Substitutions in a nanobody against a blue copper domain protein

The target was a blue (type 1) copper domain-containing protein from Gemmatimonadota.

Target sequence: MQRLLILTTALTALAACSEHSAPSGVGGTTVAVEDNRFTPQQLPIASGSTVTWQWRGGSLHNVTFDDGPTSTTQEDGQFQRQFTAAGTYPYHCTIHGLAMSGSVVVQ

Starting nanobody, numbered sequentially along the chain: EVQLQASGGGFVQPGGSLRLSCAASGATSSVRGTGWFRQAPGKEREFVSAIFERAPRPHYYADSVKGRFTISRDNSKNTVYLQMNSLRAEDTATYYCAWLIFGRGGAFNLYWGQGTQVTVSS

Predicted starting complex, target first:
């Protein structure tokens, strides 16, 4: 007696992966090292991100973190640091002291 | 509002010493650091020294003053000091203290006090 095919609804589960890689805030994961400021001064990032400081000025600067990591003192090039633990990571240039300060905020 | 006052300036002969004080009112737990800057006539204001709160390496000096100047903090008096030894004519300037305050939204704000004159002359 009767058997009729029941609806084969192919559920196409699109993998909405990568929403965890939300776009960085303003400025992405790059900080410009200018004369005499860090731009942006505060950089929000996701845990596990690597931040790149890129020298854009002509003067000597460094990136010196309160928690220890330090770039060389240089007038061009770049410096990188990966962050994993959530928190606020302040840094400054030791040549310009308080006047040239920034932070990375890891969410 | 934060108010900063630098004091302890004066006249001194080359090789002499002075101690500057930076007293603050309206202090807050959001201070990241306190420091000294100086400005000679016709020159840009330049960094001299800083002490960063709660940092593992808290003391910083401009190369021109390393070994001669010492920054310190008396937390009981909310005062930062700059001990200046082996003074030279090129140290003549108006000295300013400043606070770096971690503001709302994570920005830093730099607040300046009134300056104190240091004159090194024979």
């Amino acid at each position: 007696m009767q058997r009729l095919l029941i609806l084969t609804t192919a559920l196409t589960a699109l993998a909405a992966c990568s929403e965890h890689s939300a776009p960085s805030g303003v400025g992405g994961t790059t900080v410009a090292v200018e004369d005499n400021r860090f731009t942006p001064q505060q950089l929000p990032i996701a845990s596990g991100s690597t931040v790149t400081w890129q020298w854009r000025g002509g003067s000597l600067h460094n990136v010196t973190f309160d928690d220890g990591p330090t770039s060389t003192t240089q007038e061009d090039g770049q410096f990188q640091r990966q962050f994993t633990a959530a928190g606020t990571y302040p840094y400054h240039c030791t040549i310009h002291g308080l006047a040239m300060s920034g932070s990375v905020v890891v969410q | 509002e934060v108010q900063l006052q630098a004091s302890g300036g004066g006249f001194v002969q080359p090789g002499g010493s002075l101690r500057l004080s930076c007293a603050a009112s309206g202090a807050t737990s959001s201070v990241r650091g306190t420091g000294w800057f100086r400005q000679a006539p016709g020159k840009e204001r330049e960094f001299v020294s800083a002490i960063f709160e709660r940092a593992p390496r808290p003391h910083y000096y401009a190369d021109s003053v390393k070994g001669r100047f010492t920054i310190s903090r008396d937390n009981s008096k909310n005062t930062v000091y700059l001990q200046m030894n082996s003074l030279r004519a090129e140290d003549t300037a108006t000295y300013y203290c400043a606070w770096l305050i971690f503001g709302r939204g994570g920005a830093f704000n730099l607040y300046w006090g009134q300056g104190t004159q240091v004159t090194v002359s024979s």

All structures and effects on binding described here came from computation, not experiment.

The first candidate was G33N in the binder's CDR1, where glycine only grazed target L98. The binder with G33N was predicted to bind far less avidly than the working design, at this point the starting sequence. It had no reliable pose. Glycine has no side chain, so the site may have lacked room for asparagine.

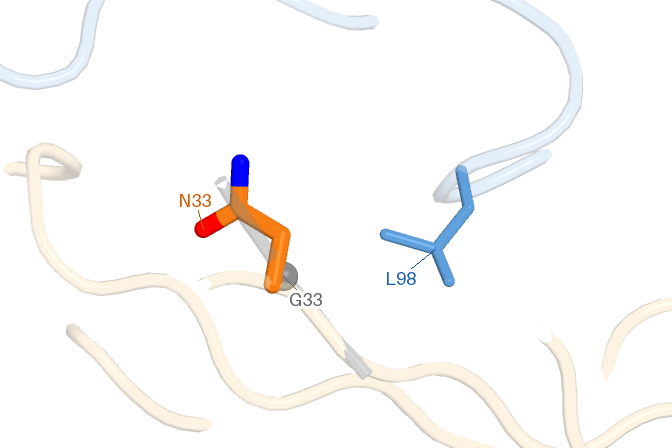
G33N laid onto the earlier pose near target L98, with the old side chain gray, the new one orange and target residues blue. Each close-up shows one of several predicted models, with close polar atoms joined by dashes; the text goes by what most predictions agree on, which may be fewer bonds.

G106P, in CDR3, replaced a glycine whose backbone hydrogen-bonded to target Q42. Against the target, the G106P form performed far worse in prediction than the working design, and its placement was uncertain. Proline restricts the backbone and has no amide hydrogen to donate, either of which could have disrupted this contact.

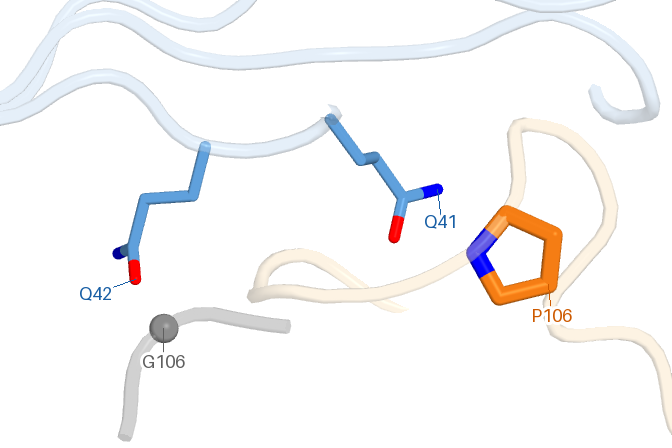
G106P laid onto the earlier pose, with target Q41 and Q42.

L110N changed a CDR3 leucine that rested against target L98 and A99. The computed interface for L110N was far poorer than that of the working design, with no dependable binding mode. A polar amide was probably a poor partner for those two nonpolar side chains.

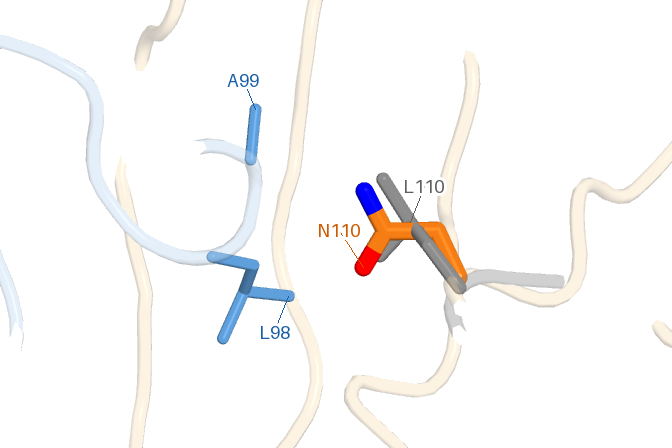
L110N laid onto the earlier pose, with target L98 and A99.

L100V shortened another CDR3 leucine that lay against target L98. The substitution greatly weakened predicted affinity, and no trustworthy complex emerged. Valine branches right beside the backbone and may have fitted badly for that reason, but the contacts did not establish a cause.

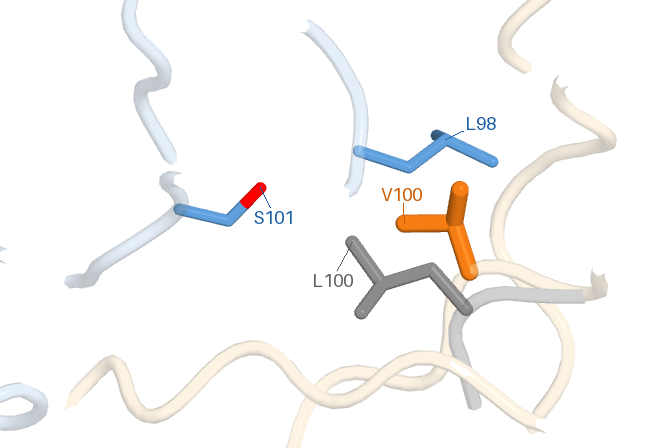
L100V laid onto the earlier pose, with target L98 and S101.

G105P altered a CDR3 glycine that just brushed target Q42. The binder with G105P was expected to bind far less avidly than the working design and could not be placed with confidence. With so little direct contact to lose, the likelier problem was a loop shape that proline could not adopt.

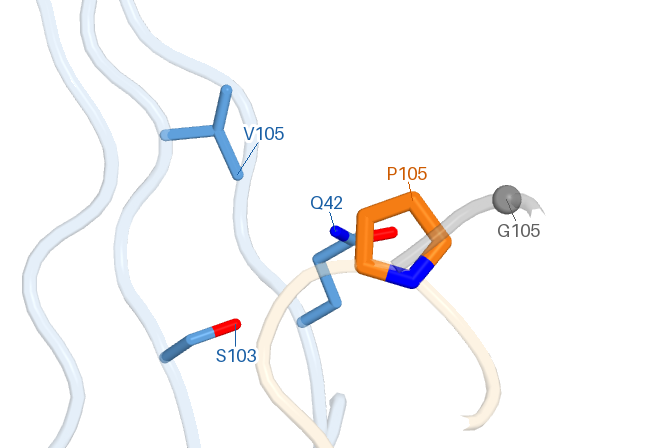
G105P laid onto the earlier pose, with target Q42, S103 and V105.

F52N, in CDR2, exchanged a phenylalanine that packed against target H92 and L98. The modelled F52N form performed far worse than the working design, and its pose was unresolved. A small polar side chain presumably could not cover the surface that the ring had spanned.

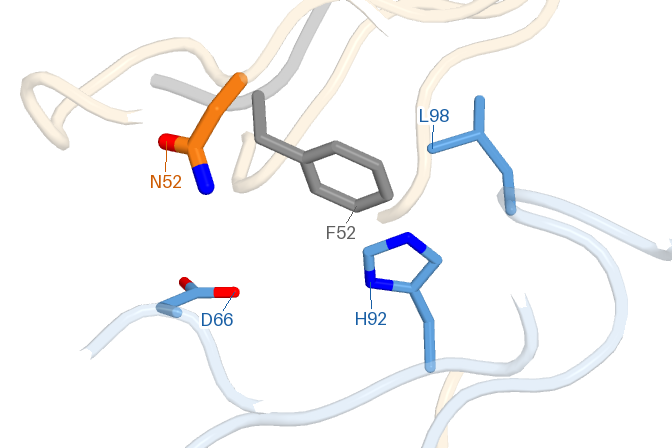
F52N laid onto the earlier pose, with target D66, H92 and L98.

F52V put valine in place of the same ring against target H92 and L98. Its computed interface was far poorer than the working design's, again without a reliable pose. Since valine is nonpolar, hydrophobicity alone seemed insufficient here, and the ring's reach or flat face probably mattered.

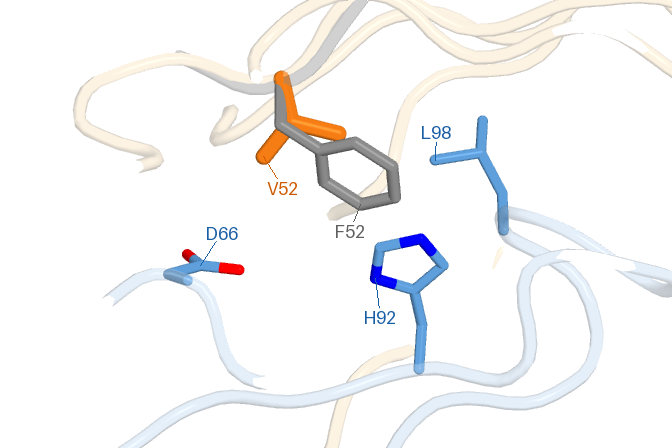
F52V laid onto the earlier pose, with target D66, H92 and L98.

L110H returned to the binder leucine beside target L98 and A99. Predicted affinity fell sharply, and the model found no convincing placement. Histidine is larger than asparagine but also polar, so both results suggested that this patch preferred a hydrocarbon side chain.

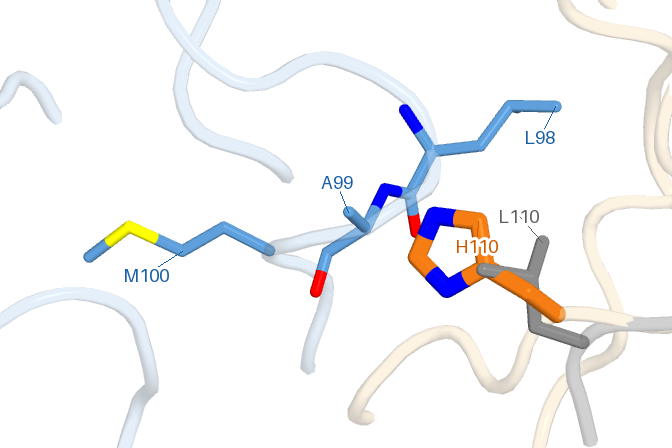
L110H laid onto the earlier pose, with target L98, A99 and M100.

F102L changed a CDR3 phenylalanine in faint contact with target Q42. The binder with F102L was predicted to bind about as avidly as the working design. The leucine touched target P90 only lightly, so one marginal contact had apparently replaced another. Like all the preceding substitutions, it was not kept.

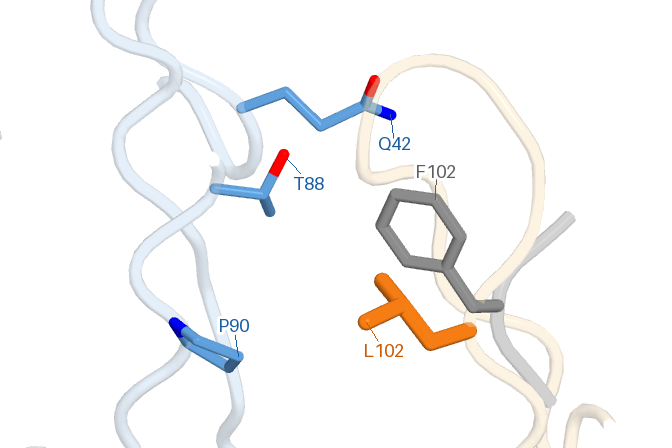
F102L, with target Q42, T88 and P90.

R32Y, in CDR1, replaced an arginine that formed a salt bridge with target D66 and packed against P90. In prediction, the R32Y form performed far better than the working design and took its place. The tyrosine lay against target D66, P90 and H92, and hydrogen-bonded to H92. Elsewhere, binder F52 gained contact with target G97, R54 with D66, and F102 with P90, while binder A55 and P56 left target D66 and binder Y60 left H92. A rigid ring that could both pack and hydrogen-bond seemed to be worth more than the salt bridge, though the surrounding shifts may have contributed.

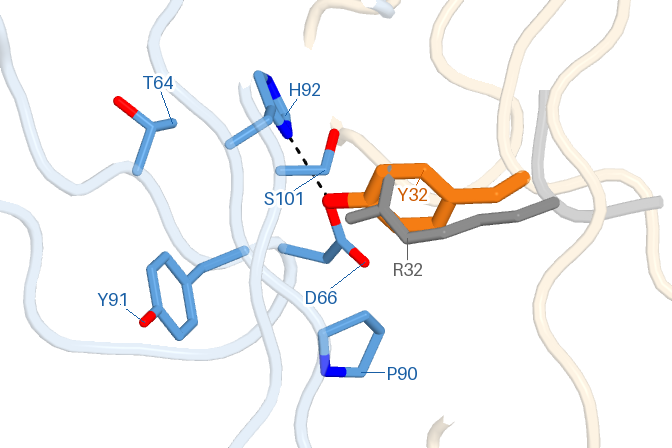
R32Y, with target T64, D66, P90, Y91, H92 and S101.

G33W, made on the design now carrying Y32, put tryptophan at the glycine that skimmed target L98. The computed interface was far poorer than the working design's, and no pose was credible. With both a polar and a large aromatic replacement faring badly, tight space or a need for glycine's flexibility looked likely.

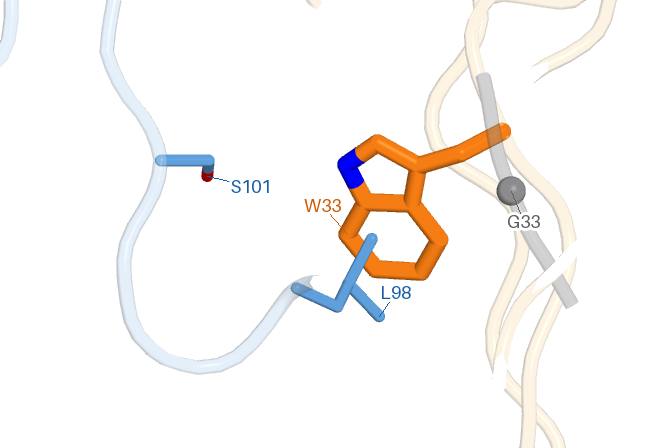
G33W, with target L98 and S101.

The next candidate combined R104Y and F108Y in CDR3. Binder R104 had scarcely reached target T88, while F108 lay across target P90, S101 and G102. The pair greatly weakened predicted affinity. Y104 made no consistent contact, and Y108 retained only G102. Binder Y32 lost its packing on target H92 and F102 lost S103, although framework F47 gained target I95 and Y60 regained H92. The added hydroxyl at 108 may have displaced the ring, but the two substitutions were not tested separately.

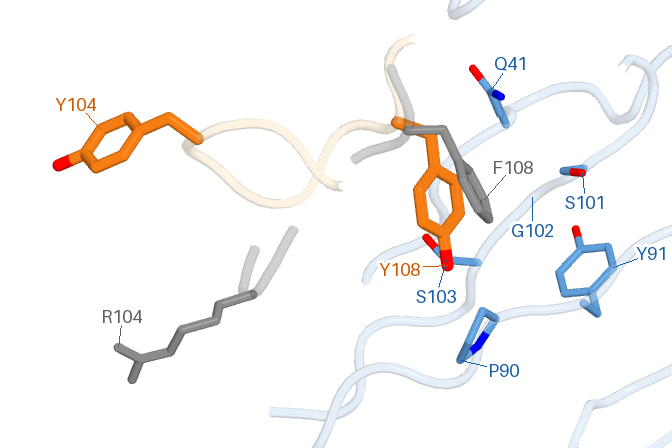
F108Y and R104Y, with target Q41, P90, Y91, S101, G102 and S103.

Y32L exchanged the binder tyrosine that packed against target D66, P90 and H92 and hydrogen-bonded to H92. The binder with Y32L was expected to bind far less avidly than the working design, and its position on the target was uncertain. Leucine has neither a ring nor a hydrogen-bonding side chain, and losing both plausibly explained the drop.

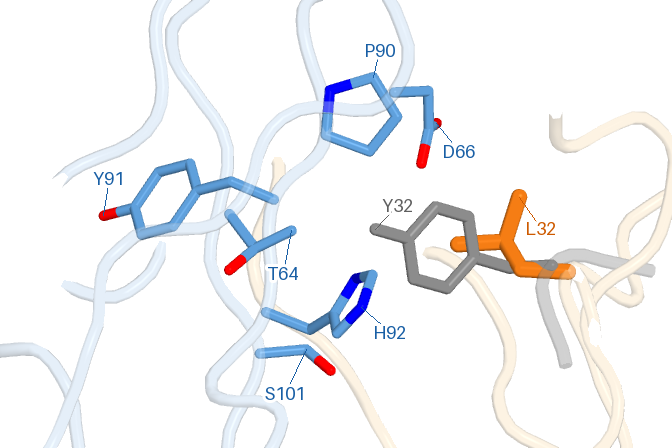
Y32L laid onto the earlier pose, with target T64, D66, P90, Y91, H92 and S101.

L100S and F108L were made together in CDR3, where L100 rested on target L98 and F108 on target P90, S101 and G102. The modelled double form performed better than the working design, and both substitutions were carried forward. S100 only grazed target L98 and S101, while L108 kept all three of the ring's contacts. Binder Y32 gained packing on target Y91 and lost it on H92, L110 picked up target L98 as A50 left it, and F102 lost target S103. Smaller side chains may have let the loop settle more comfortably, but neither could be credited alone. Position 100 evidently did not require leucine in this setting, which suggested that valine's problem had been shape rather than lost bulk.

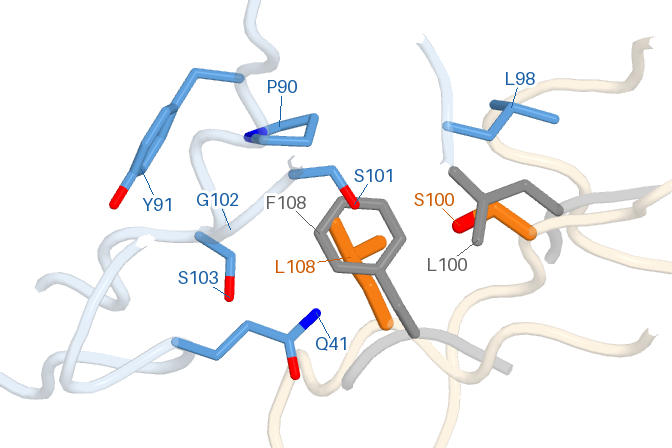
F108L and L100S, with target Q41, P90, Y91, L98, S101, G102 and S103.

F52Y added a hydroxyl to the CDR2 ring that now contacted target H92, G97 and L98. The computed interface was better than that of the working design, and F52Y was retained. Tyrosine still packed against H92 and L98, no longer against G97, and formed a hydrogen bond to the L98 backbone. Binder A55 also returned to target D66. The gain probably came from adding a polar anchor while preserving the ring that asparagine and valine had lacked.

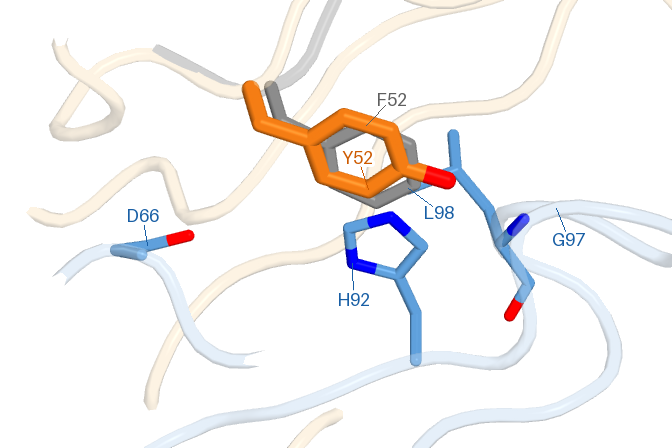
F52Y, with target D66, H92, G97 and L98.

A107S and L110I were paired in CDR3, where A107 lightly touched target Q42 and L110 packed against target L98. They left predicted affinity about as it was and were not kept. S107 brushed target Q42 and S103, I110 stayed against L98, and binder W112 gained contact with target A99. Isoleucine appeared to preserve the nonpolar packing that asparagine and histidine could not, although it was never tried alone.

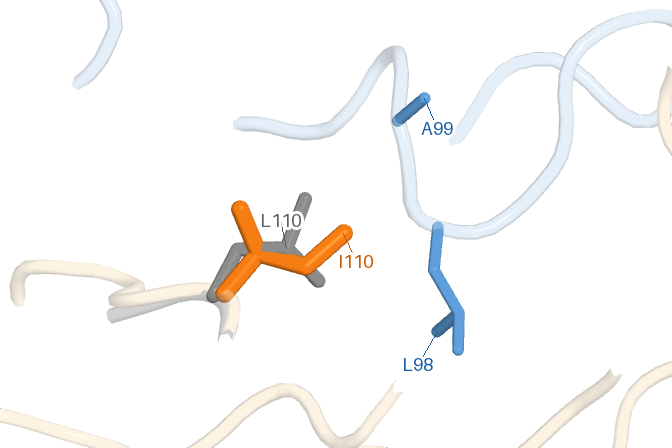
L110I, with target L98 and A99.

The best design overall carried R32Y, F52Y, L100S and F108L. It was predicted to bind far better than the starting nanobody, with a confidently modelled interface.

Final sequence: EVQLQASGGGFVQPGGSLRLSCAASGATSSVYGTGWFRQAPGKEREFVSAIYERAPRPHYYADSVKGRFTISRDNSKNTVYLQMNSLRAEDTATYYCAWSIFGRGGALNLYWGQGTQVTVSS

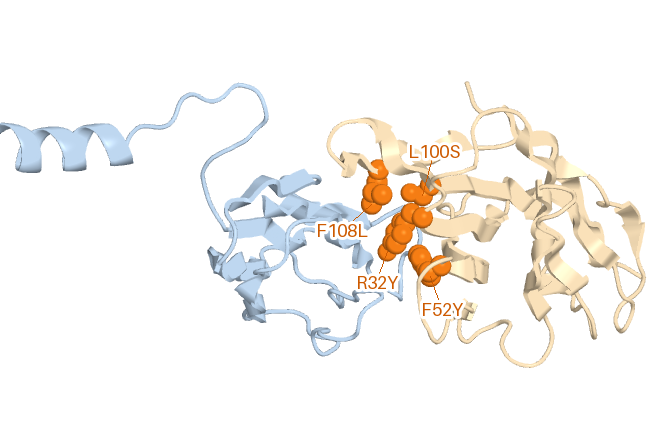
The whole final complex, with the target pale blue, the binder pale orange and side chains that differ from the start as orange spheres.

For this target, the predictions favored two binder tyrosines that both packed and hydrogen-bonded. Y32 lay against target P90, Y91 and L98 and bonded to H92, while Y52 lay against H92 and L98 and bonded to the L98 backbone. The target loop around L98 suited nonpolar and aromatic partners: leucine or perhaps isoleucine at binder 110, along with the unvaried framework residues F37 on target L98 and A99, F47 on I95 to G97, and Y60 on T94.

Along the target's strands, the models favored leucine at binder 108, paired with serine at 100, to cover target P90, S101 and G102, with binder F102 on target T88 and P90. Glycines at binder 105 and 106 made backbone hydrogen bonds to target Q42 and S103, respectively. A salt bridge from binder 32 to target D66 was dispensable. The predictions argued against proline at binder 105 or 106, added bulk at 33, polar residues at 110, valine at 100, leucine at 32, small nonaromatic side chains at 52, and the combination of tyrosines at 104 and 108.